Nanobody design against the divalent-cation tolerance protein CutA

This site on CutA from Alphaproteobacteria is rich in glutamate, with a few aromatic side chains and a loop whose backbone is open to hydrogen bonding. Polar groups like these are comfortable in water, so a binder that covers them has to replace the hydrogen bonds it displaces. All structures and changes in binding described here are computed predictions, not experimental observations.

Target sequence: MKPVLIYITTASEAEAKEIALSLLNARLIAAANIIPGAISLYRWCGEIEEASECVLVAKTRGELADAAVKQAEKMHSYECPGILVLPVSSGSETYFDWIAAETGDLK

Starting nanobody (VHH): QVQLVESGGGLVRTGGSLRLSCAASGSSLRHTAMKWYRQAPGLQREWIATIRSRSPDFYASSVEGRFTGSRENEETVYLYLNNLEPEDTAVYYCEVTDRPTGESYWGQGTQVTVSS

Computed backbone of the complex, before any changes:
């Protein structure tokens, strides 16, 4: 099993929590970190804009990433949400086993 | 500030159709999807659609195939309600989130009543 992180920026902590809970309830992710207080700078229609955002980092297996991204996109408030899949090259083997146990079909 | 106005609700018979509209104004509209929700009396508010301008729309399973959204422009979204059933009776709301502040804005709602 190859784990991934899913990096999601949201307009608010409430939005991040709603998305994370939906993904957890669907067993599309095993865990999520919600990090408020991001200062975001981005290009939009030829200008550089600023927003106060929240970062949601979800942890799952690579084979579930596409489904998790699709579900997050459905719930997202943005026209073009920042949702990225980051591969995990290595980590705690016990933690990887836990991610596999808490995602996908129930045993 | 963002202001939202829903319209197009009314009384229809089972199997009938309505077109709802949501008109919005404000500085954040070009960054955000417009979402539709509904709330029947005594029930919790239910998400039913996410309408985007350049990307595919999303629908709740309870309305998929019967409801279709379209975006007229960055300020106006329509929701076409087809094959209406009594269970679709609710106040229908549109919602946007202002990206710079993270605040959600809601309209006052438009009543849809489906008679047997």
């Amino acid at each position: 099993m190859k784990p991934v992180l899913i990096y999601i920026t949201t307009a608010s902590e409430a939005e991040a929590k709603e998305i994370a809970l939906s993904l957890l309830n669907a067993r599309l992710i095993a865990a999520a970190n919600i990090i408020p207080g991001a200062i975001s700078l981005y290009r939009w229609c030829g200008e550089i804009e600023e927003a106060s955002e929240c970062v949601l980092v979800a942890k799952t297996r690579g084979e579930l990433a596409d489904a998790a991204v699709k579900q997050a996109e459905k719930m997202h408030s943005y026209e073009c949400p920042g949702i990225l899949v980051l591969p995990v090259s290595s980590g705690s083997e016990t933690y990887f086993d836990w991610i596999a146990a808490e995602t996908g079909d129930l045993k | 500030q963002v202001q939202l106005v829903e319209s197009g609700g009314g009384l229809v018979r089972t199997g009938g159709s309505l077109r709802l509209s949501c008109a919005a104004s404000g500085s954040s509209l070009r960054h955000t999807a417009m979402k539709w929700y509904r709330q029947a009396p005594g029930l919790q508010r239910e998400w039913i659609a996410t309408i985007r301008s350049r990307s595919p729309d999303f629908y709740a399973s309870s309305v998929e195939g019967r409801f279709t959204g379209s975006r007229e422009n960055e300020e106006t979204v329509y929701l076409y309600l087809n094959n209406l059933e009594p269970e679709d009776t609710a106040v229908y709301y549109c919602e946007v989130t202002d990206r710079p502040t993270g605040e959600s804005y809601w309209g006052q709602g438009t009543q849809v009543t489906v008679s047997s």

Residues are numbered sequentially along each chain, not by an antibody scheme. All substitutions are in the binder. Each variant is made from and compared with the current lead, which at first is the starting nanobody.

1. H31S/T50I. His31 in CDR1 lies against target Trp44, hydrogen bonds to Trp44 and Glu49, and pairs its backbone with that of Glu79. Thr50 in CDR2 hydrogen bonds to the backbone of target Lys74. The variant ranks far worse and is dropped. It has no reliable modelled pose, so loss of the ring or the hydroxyl is only a plausible cause.

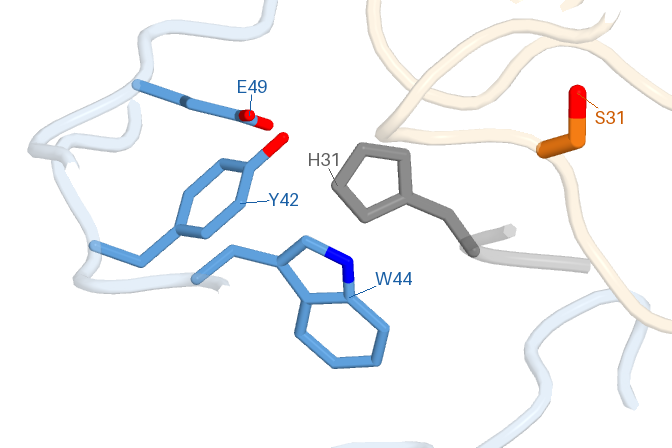
H31S, laid onto the earlier design's pose, with the old side chain in gray, the new one in orange and target Tyr42, Trp44 and Glu49 in blue. Only one of the repeated predictions is pictured each time, with dashes for its possible hydrogen bonds; the text follows the consensus of the predictions, so the two can differ.

2. R52N/P100M. Arg52 in CDR2 rests against target Glu73 and Glu79 and forms a salt bridge with Glu73, while Pro100 in CDR3 grazes target Glu50, Ala51 and Ser52. This pair ranks far worse, and the current lead stays. The binder cannot be placed with confidence. Asparagine probably lacks the reach and charge to serve the glutamates, though removing proline may also loosen CDR3.

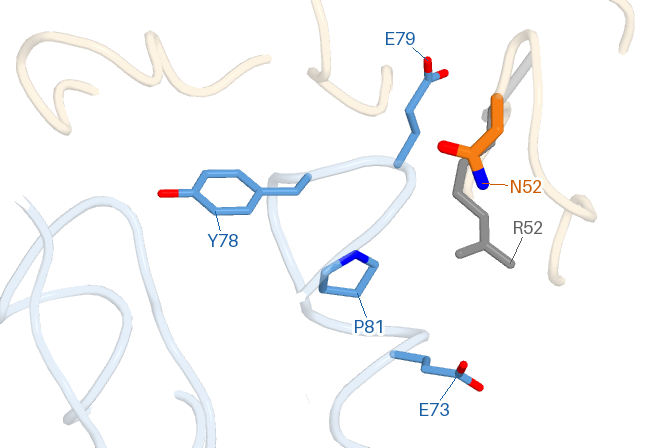
R52N with target Glu73, Tyr78, Glu79 and Pro81.

3. T32S/T97V. Thr32 in CDR1 makes only glancing contact with target Ser77, Tyr78 and Glu79, and Thr97 in CDR3 sits against Ser77. The variant ranks better and becomes the current lead. Binder Ser32 now hydrogen bonds to the Ser77 backbone and Val97 keeps the packing, although His31 loses its hydrogen bond to target Trp44. Shedding a methyl group may let the hydroxyl at 32 turn toward the loop, and valine may be easier to bury than threonine. Either could account for the gain.

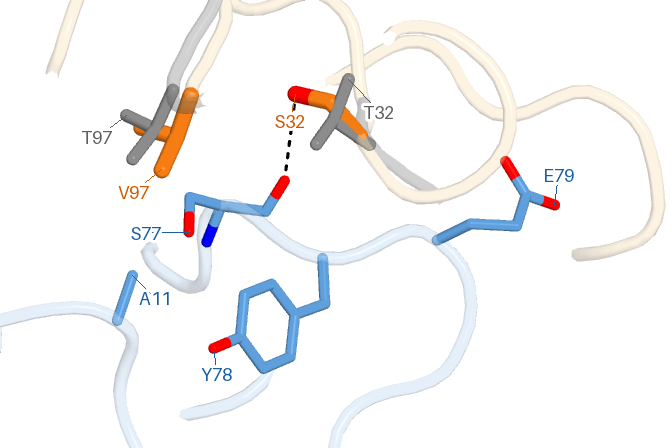
T32S/T97V with target Ala11, Ser77, Tyr78 and Glu79.

4. R52K/V97F. Binder Arg52 still contacts target Glu79 and forms its salt bridge with Glu73, and binder Val97 meets target Ser77. The result ranks far worse and is set aside. No dependable pose emerges. Lysine keeps the charge but lacks arginine's flat array of hydrogen bond donors, and phenylalanine may be too large for the space beside Ser77.

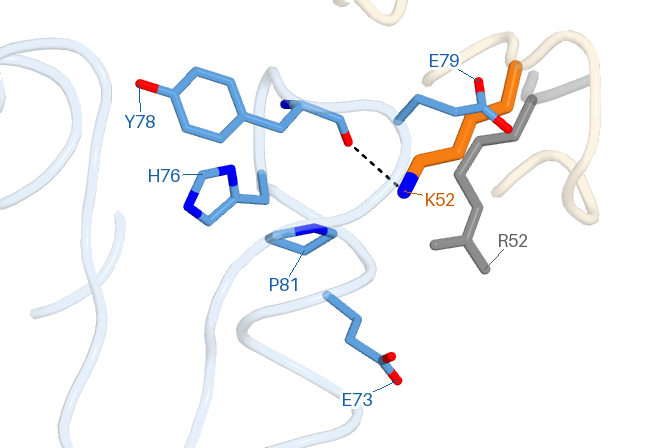
R52K with target Glu73, His76, Tyr78, Glu79 and Pro81.

5. K35E/R99S. Lys35 in CDR1 donates a hydrogen bond to the backbone of target Met75. Arg99 in CDR3 lies against target Tyr42 and Tyr78 and forms a salt bridge with Glu53. Replacing both gives a variant that ranks far worse and is not kept. Its placement is uncertain, but removing two positive charges and adding a negative one is expected to suit an acidic surface poorly.

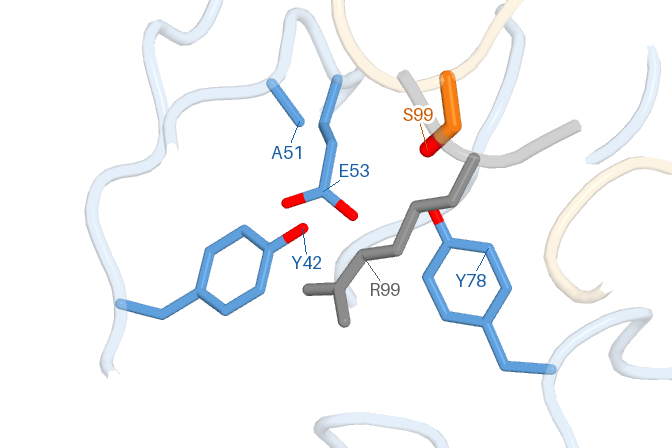
R99S with target Tyr42, Ala51, Glu53 and Tyr78.

6. H31N/F58Y. Binder His31 contacts target Trp44, hydrogen bonds to Glu49 and pairs with the Glu79 backbone. Phe58 in CDR2 leans on target Glu73 and Lys74. This variant ranks better, and both substitutions carry forward. Asn31 keeps the Trp44 contact and backbone pairing without the Glu49 bond, while Tyr58 retains the packing and adds a hydrogen bond to Glu73. Binder Arg30 now meets target Cys45, and binder Arg52 trades its Glu73 packing and salt bridge for bonds to the backbones of target Glu73 and His76. The gain may come from the added hydroxyl or from this wider rearrangement.

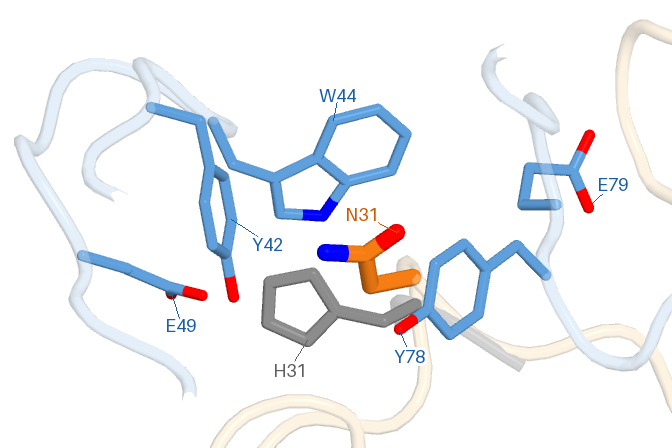
H31N with target Tyr42, Trp44, Glu49, Tyr78 and Glu79.

7. S55N/D57N. In CDR2, Ser55 hydrogen bonds to the backbone of target Glu79, and Asp57 has no lasting contact with the target. The variant ranks about the same, so the current lead is unchanged. Asn55 engages both the backbone and side chain of Glu79, binder Lys35 reaches target Ser77, and framework Tyr37 bonds to target Glu18. However, binder Arg52 reverts from its newer backbone bonds to the Glu73 salt bridge, and binder Arg30 leaves Cys45. These gains and losses may cancel.

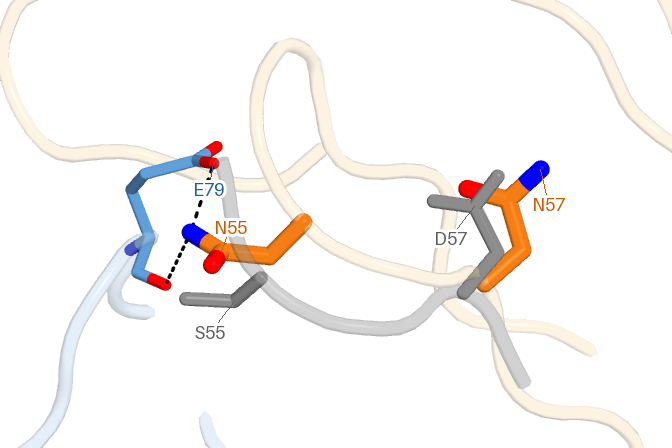
S55N/D57N with target Glu79.

8. N31S/Y58L. Binder Asn31 touches target Trp44 and pairs with the Glu79 backbone. Binder Tyr58 covers target Glu73 and Lys74 and hydrogen bonds to Glu73. The pair ranks far worse and is discarded, with no trustworthy pose to inspect. Both variants with serine at 31 fare badly, suggesting it is too short to meet Trp44, but each carries a second change, here the loss of an aromatic ring.

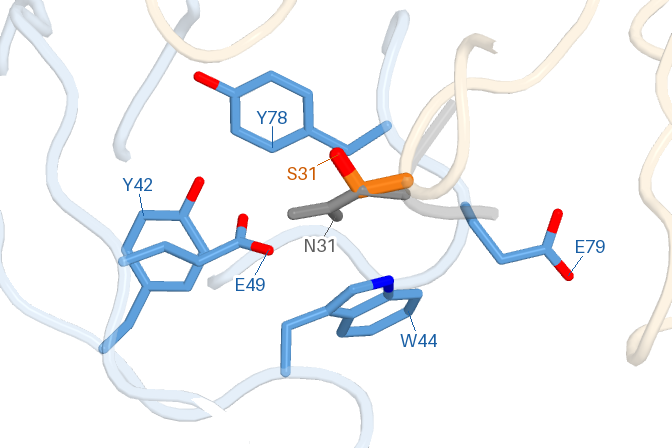
N31S with target Tyr42, Trp44, Glu49, Tyr78 and Glu79.

9. S55N/Y59H. Binder Ser55 bonds to the backbone of target Glu79, and Tyr59 in CDR2 just brushes target Lys74. Ranking better, this variant becomes the current lead. Asn55 again bonds to the backbone and side chain of Glu79, while His59 makes no persistent contact. Binder Lys35 gains contact with target Ser77, and binder Tyr37 both bonds to and rests against target Glu18. Binder Arg30 leaves Cys45, Tyr58 loses its Glu73 hydrogen bond, and binder Arg71 loses a salt bridge with Glu79. Since S55N brings no net gain in variant 7, its partner substitution seems to matter, though the contacts do not clearly show how.

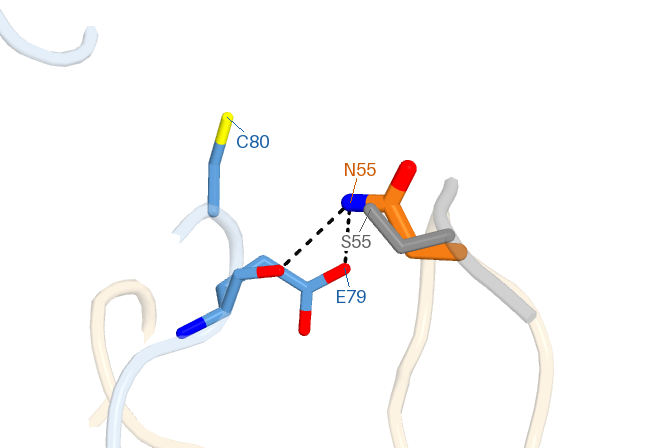
S55N with target Glu79 and Cys80.

10. R54N/G102S. Arg54 in CDR2 lies along target Glu79 and bonds to it through its own backbone. Gly102 in CDR3 skims target Ala11 and Ser12. The variant ranks worse and is dropped. Asn54 keeps the backbone bond but not the packing, and binder Ser53 loses its side-chain bond to Glu79. Ser102 bonds to the backbone of target Ser52, while binder Pro100 loses its own backbone bond there. A looser hold on Glu79 is one likely cost.

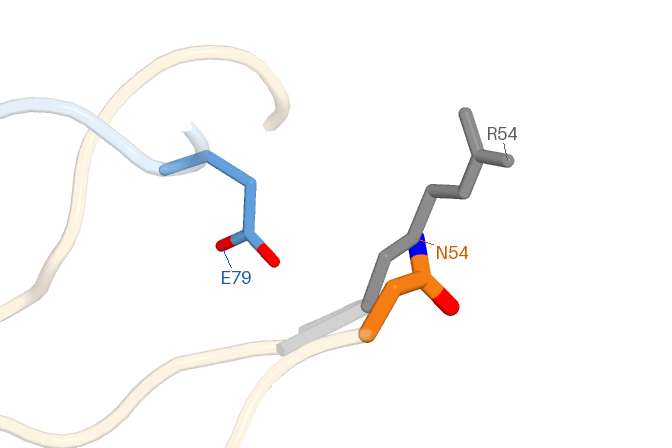
R54N with target Glu79.

11. Y58N/R99K. Binder Tyr58 rests on target Glu73 and Lys74, and binder Arg99 contacts target Tyr42 and Tyr78 while pairing with Glu53. This combination ranks far worse, leaving the current lead in place. Asn58 reaches only Lys74, and Lys99 keeps the tyrosine contacts without the salt bridge. Binder Ser32 and Asn55 also lose hydrogen bonds to target Ser77 and Glu79, respectively. Charge alone may be insufficient at 99, although the missing ring at 58 could matter as much.

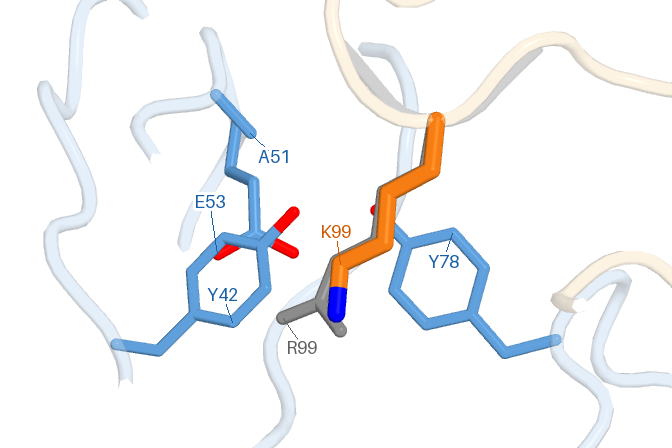
R99K with target Tyr42, Ala51, Glu53 and Tyr78.

12. S32Y/P100L. Binder Ser32 bonds to the backbone of target Ser77, and binder Pro100 shares a backbone hydrogen bond with target Ser52. The variant ranks far worse and is not retained. Its binding mode is unresolved. Tyrosine may crowd a position that fits serine, and leucine removes a backbone constraint that may shape CDR3.

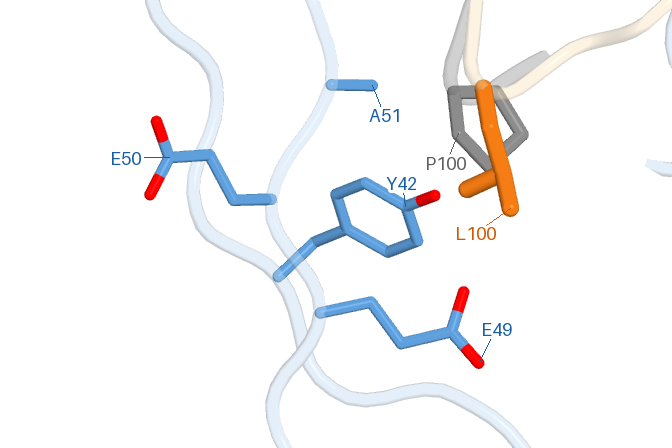
P100L with target Tyr42, Glu49, Glu50 and Ala51.

13. S32Y/N55D. Binder Ser32 holds the backbone of target Ser77, while binder Asn55 bonds to the backbone and side chain of target Glu79. This one ranks worse, so the current lead stands. Tyr32 only grazes Glu79, and Asp55 loses the Glu79 bonds and sits near the like charge of target Glu73. Binder Arg52 gains contact with target Pro81, but binder Asn31 leaves Trp44, and both Asn31 and Ala33 lose their backbone pairing with the target loop. Crowding in CDR1 and repulsion in CDR2 probably both contribute.

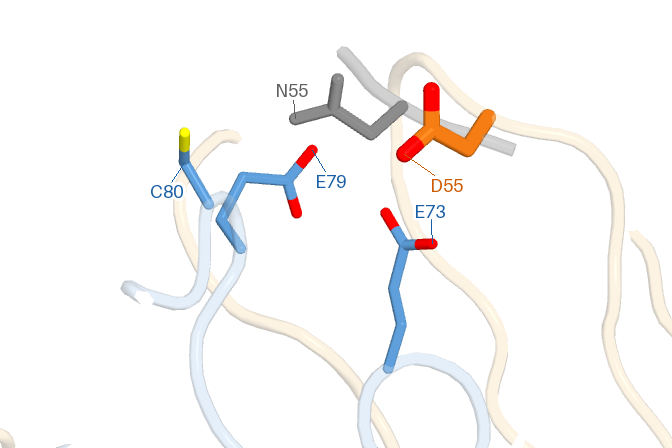
N55D with target Glu73, Glu79 and Cys80.

14. N31V/R99E. Binder Asn31 meets target Trp44 and the Glu79 backbone, and binder Arg99 spans target Tyr42, Tyr78 and Glu53. The variant ranks far worse and is set aside. No convincing complex is predicted. Glutamate at 99 would face the negative charge of Glu53, a likely penalty, and branched valine may disturb the backbone pairing at 31.

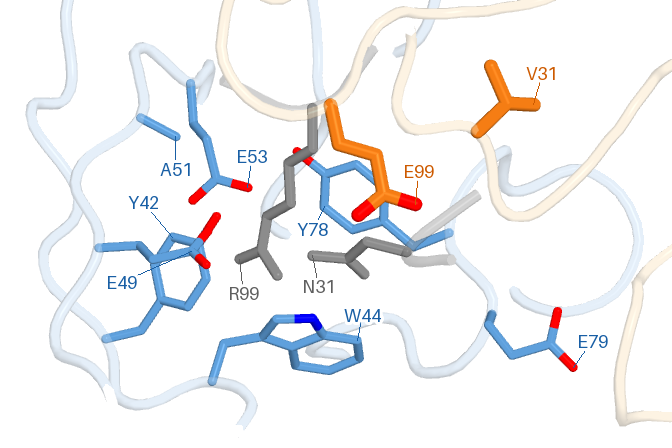
N31V/R99E with target Tyr42, Trp44, Glu49, Glu53, Tyr78 and Glu79.

15. A33G/G102I. Ala33 in CDR1 pairs its backbone with that of target Ser77, and binder Gly102 lightly touches target Ala11 and Ser12. The pair ranks far worse and is dropped. Gly33 keeps its bond, and Ile102 packs widely against target Ala11, Tyr42, Ala51, Glu53 and Tyr78. Binder Lys35 gains a salt bridge with target Glu15, and binder Val97 meets Ala11. Yet binder Arg99 shifts from target Tyr42 to Trp44, and binder Asn31 and Ser32 lose their bonds to the target loop. Isoleucine may win its contacts by displacing more useful ones, while glycine may loosen CDR1.

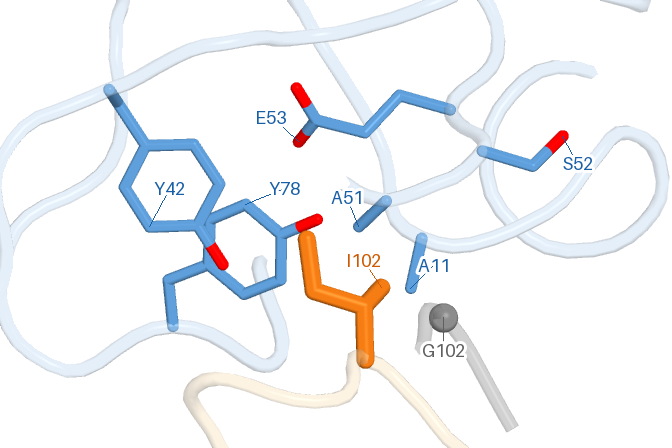
G102I, with the old binder laid onto the new pose, beside target Ala11, Tyr42, Ala51, Ser52, Glu53 and Tyr78.

16. R30K/P100L. Arg30 in CDR1 has faint contacts with target Trp44, Cys45 and Glu79, and binder Pro100 pairs with the backbone of target Ser52. The result ranks worse and is not carried forward. Lys30 just brushes Glu79, Leu100 exchanges the backbone bond for light contacts around that strand, and binder Ser32 loses its bond to target Ser77. Proline may hold CDR3 in a useful shape, which fits every replacement tried at 100, though none is tested alone.

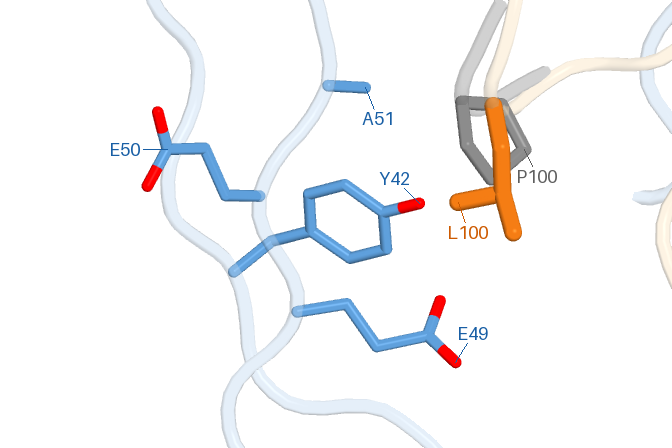
P100L with target Tyr42, Glu49, Glu50 and Ala51.

17. T50G/R99L. Binder Thr50 bonds to the backbone of target Lys74, and binder Arg99 lies against target Tyr42 and Tyr78 with its charge paired to Glu53. The variant ranks far worse and is discarded. No pose is well supported, but glycine cannot supply threonine's hydroxyl and leucine cannot form the salt bridge, so either loss may be responsible.

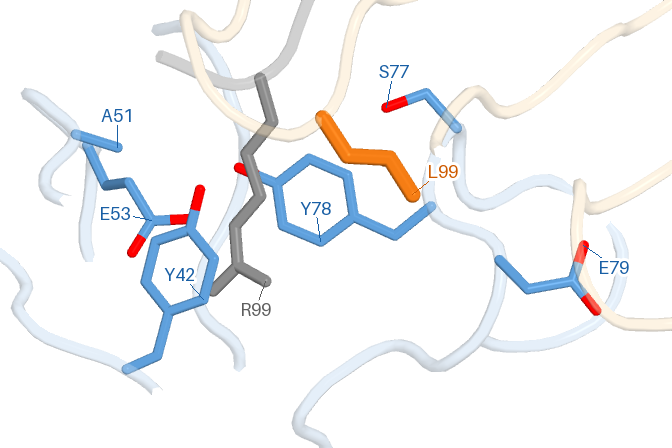
R99L, laid onto the earlier design's pose, with target Tyr42, Ala51, Glu53, Ser77, Tyr78 and Glu79.

The best design overall is variant 9, which carries H31N/T32S/S55N/F58Y/Y59H/T97V. It ranks far better than the starting nanobody, and its interface is predicted with moderate confidence.

Final sequence: QVQLVESGGGLVRTGGSLRLSCAASGSSLRNSAMKWYRQAPGLQREWIATIRSRNPDYHASSVEGRFTGSRENEETVYLYLNNLEPEDTAVYYCEVVDRPTGESYWGQGTQVTVSS

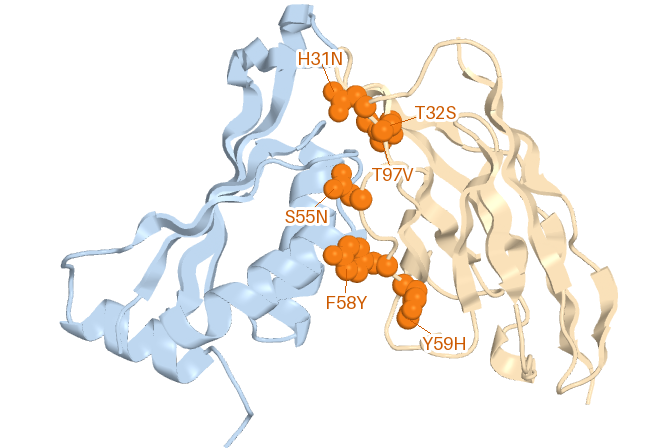
The whole final complex, with the target in pale blue, the binder in pale orange and the side chains that differ from the start as orange spheres.

The predictions favor a binder that hydrogen bonds along target Glu73 to Glu79, especially to the backbone. Because the substitutions come in pairs, preferences at single positions remain inferences. In CDR1, they point to asparagine at 31 against target Trp44, a small hydroxyl at 32 and alanine at 33 beside target Ser77, and lysine at 35 toward target Glu18 and Met75. In CDR2, they favor Thr50 and Arg52 as donors to the target backbone, Ser53, Arg54 and a neutral polar residue at 55 around target Glu79, and an aromatic ring at 58 over target Glu73 and Lys74. Framework Tyr37 and Trp47 add contacts but are never varied.

In CDR3, the predictions favor compact valine at 97, proline at 100, glycine at 102, and arginine at 99, which combines contact with the target's tyrosines and a salt bridge to Glu53. They disfavor acidic residues at binder positions 35, 55 and 99, bulky ones at 32, 97 and 102, and lysine in place of arginine at 52 or 99. Extra packing is not expected to help when it costs hydrogen bonds to the target loop.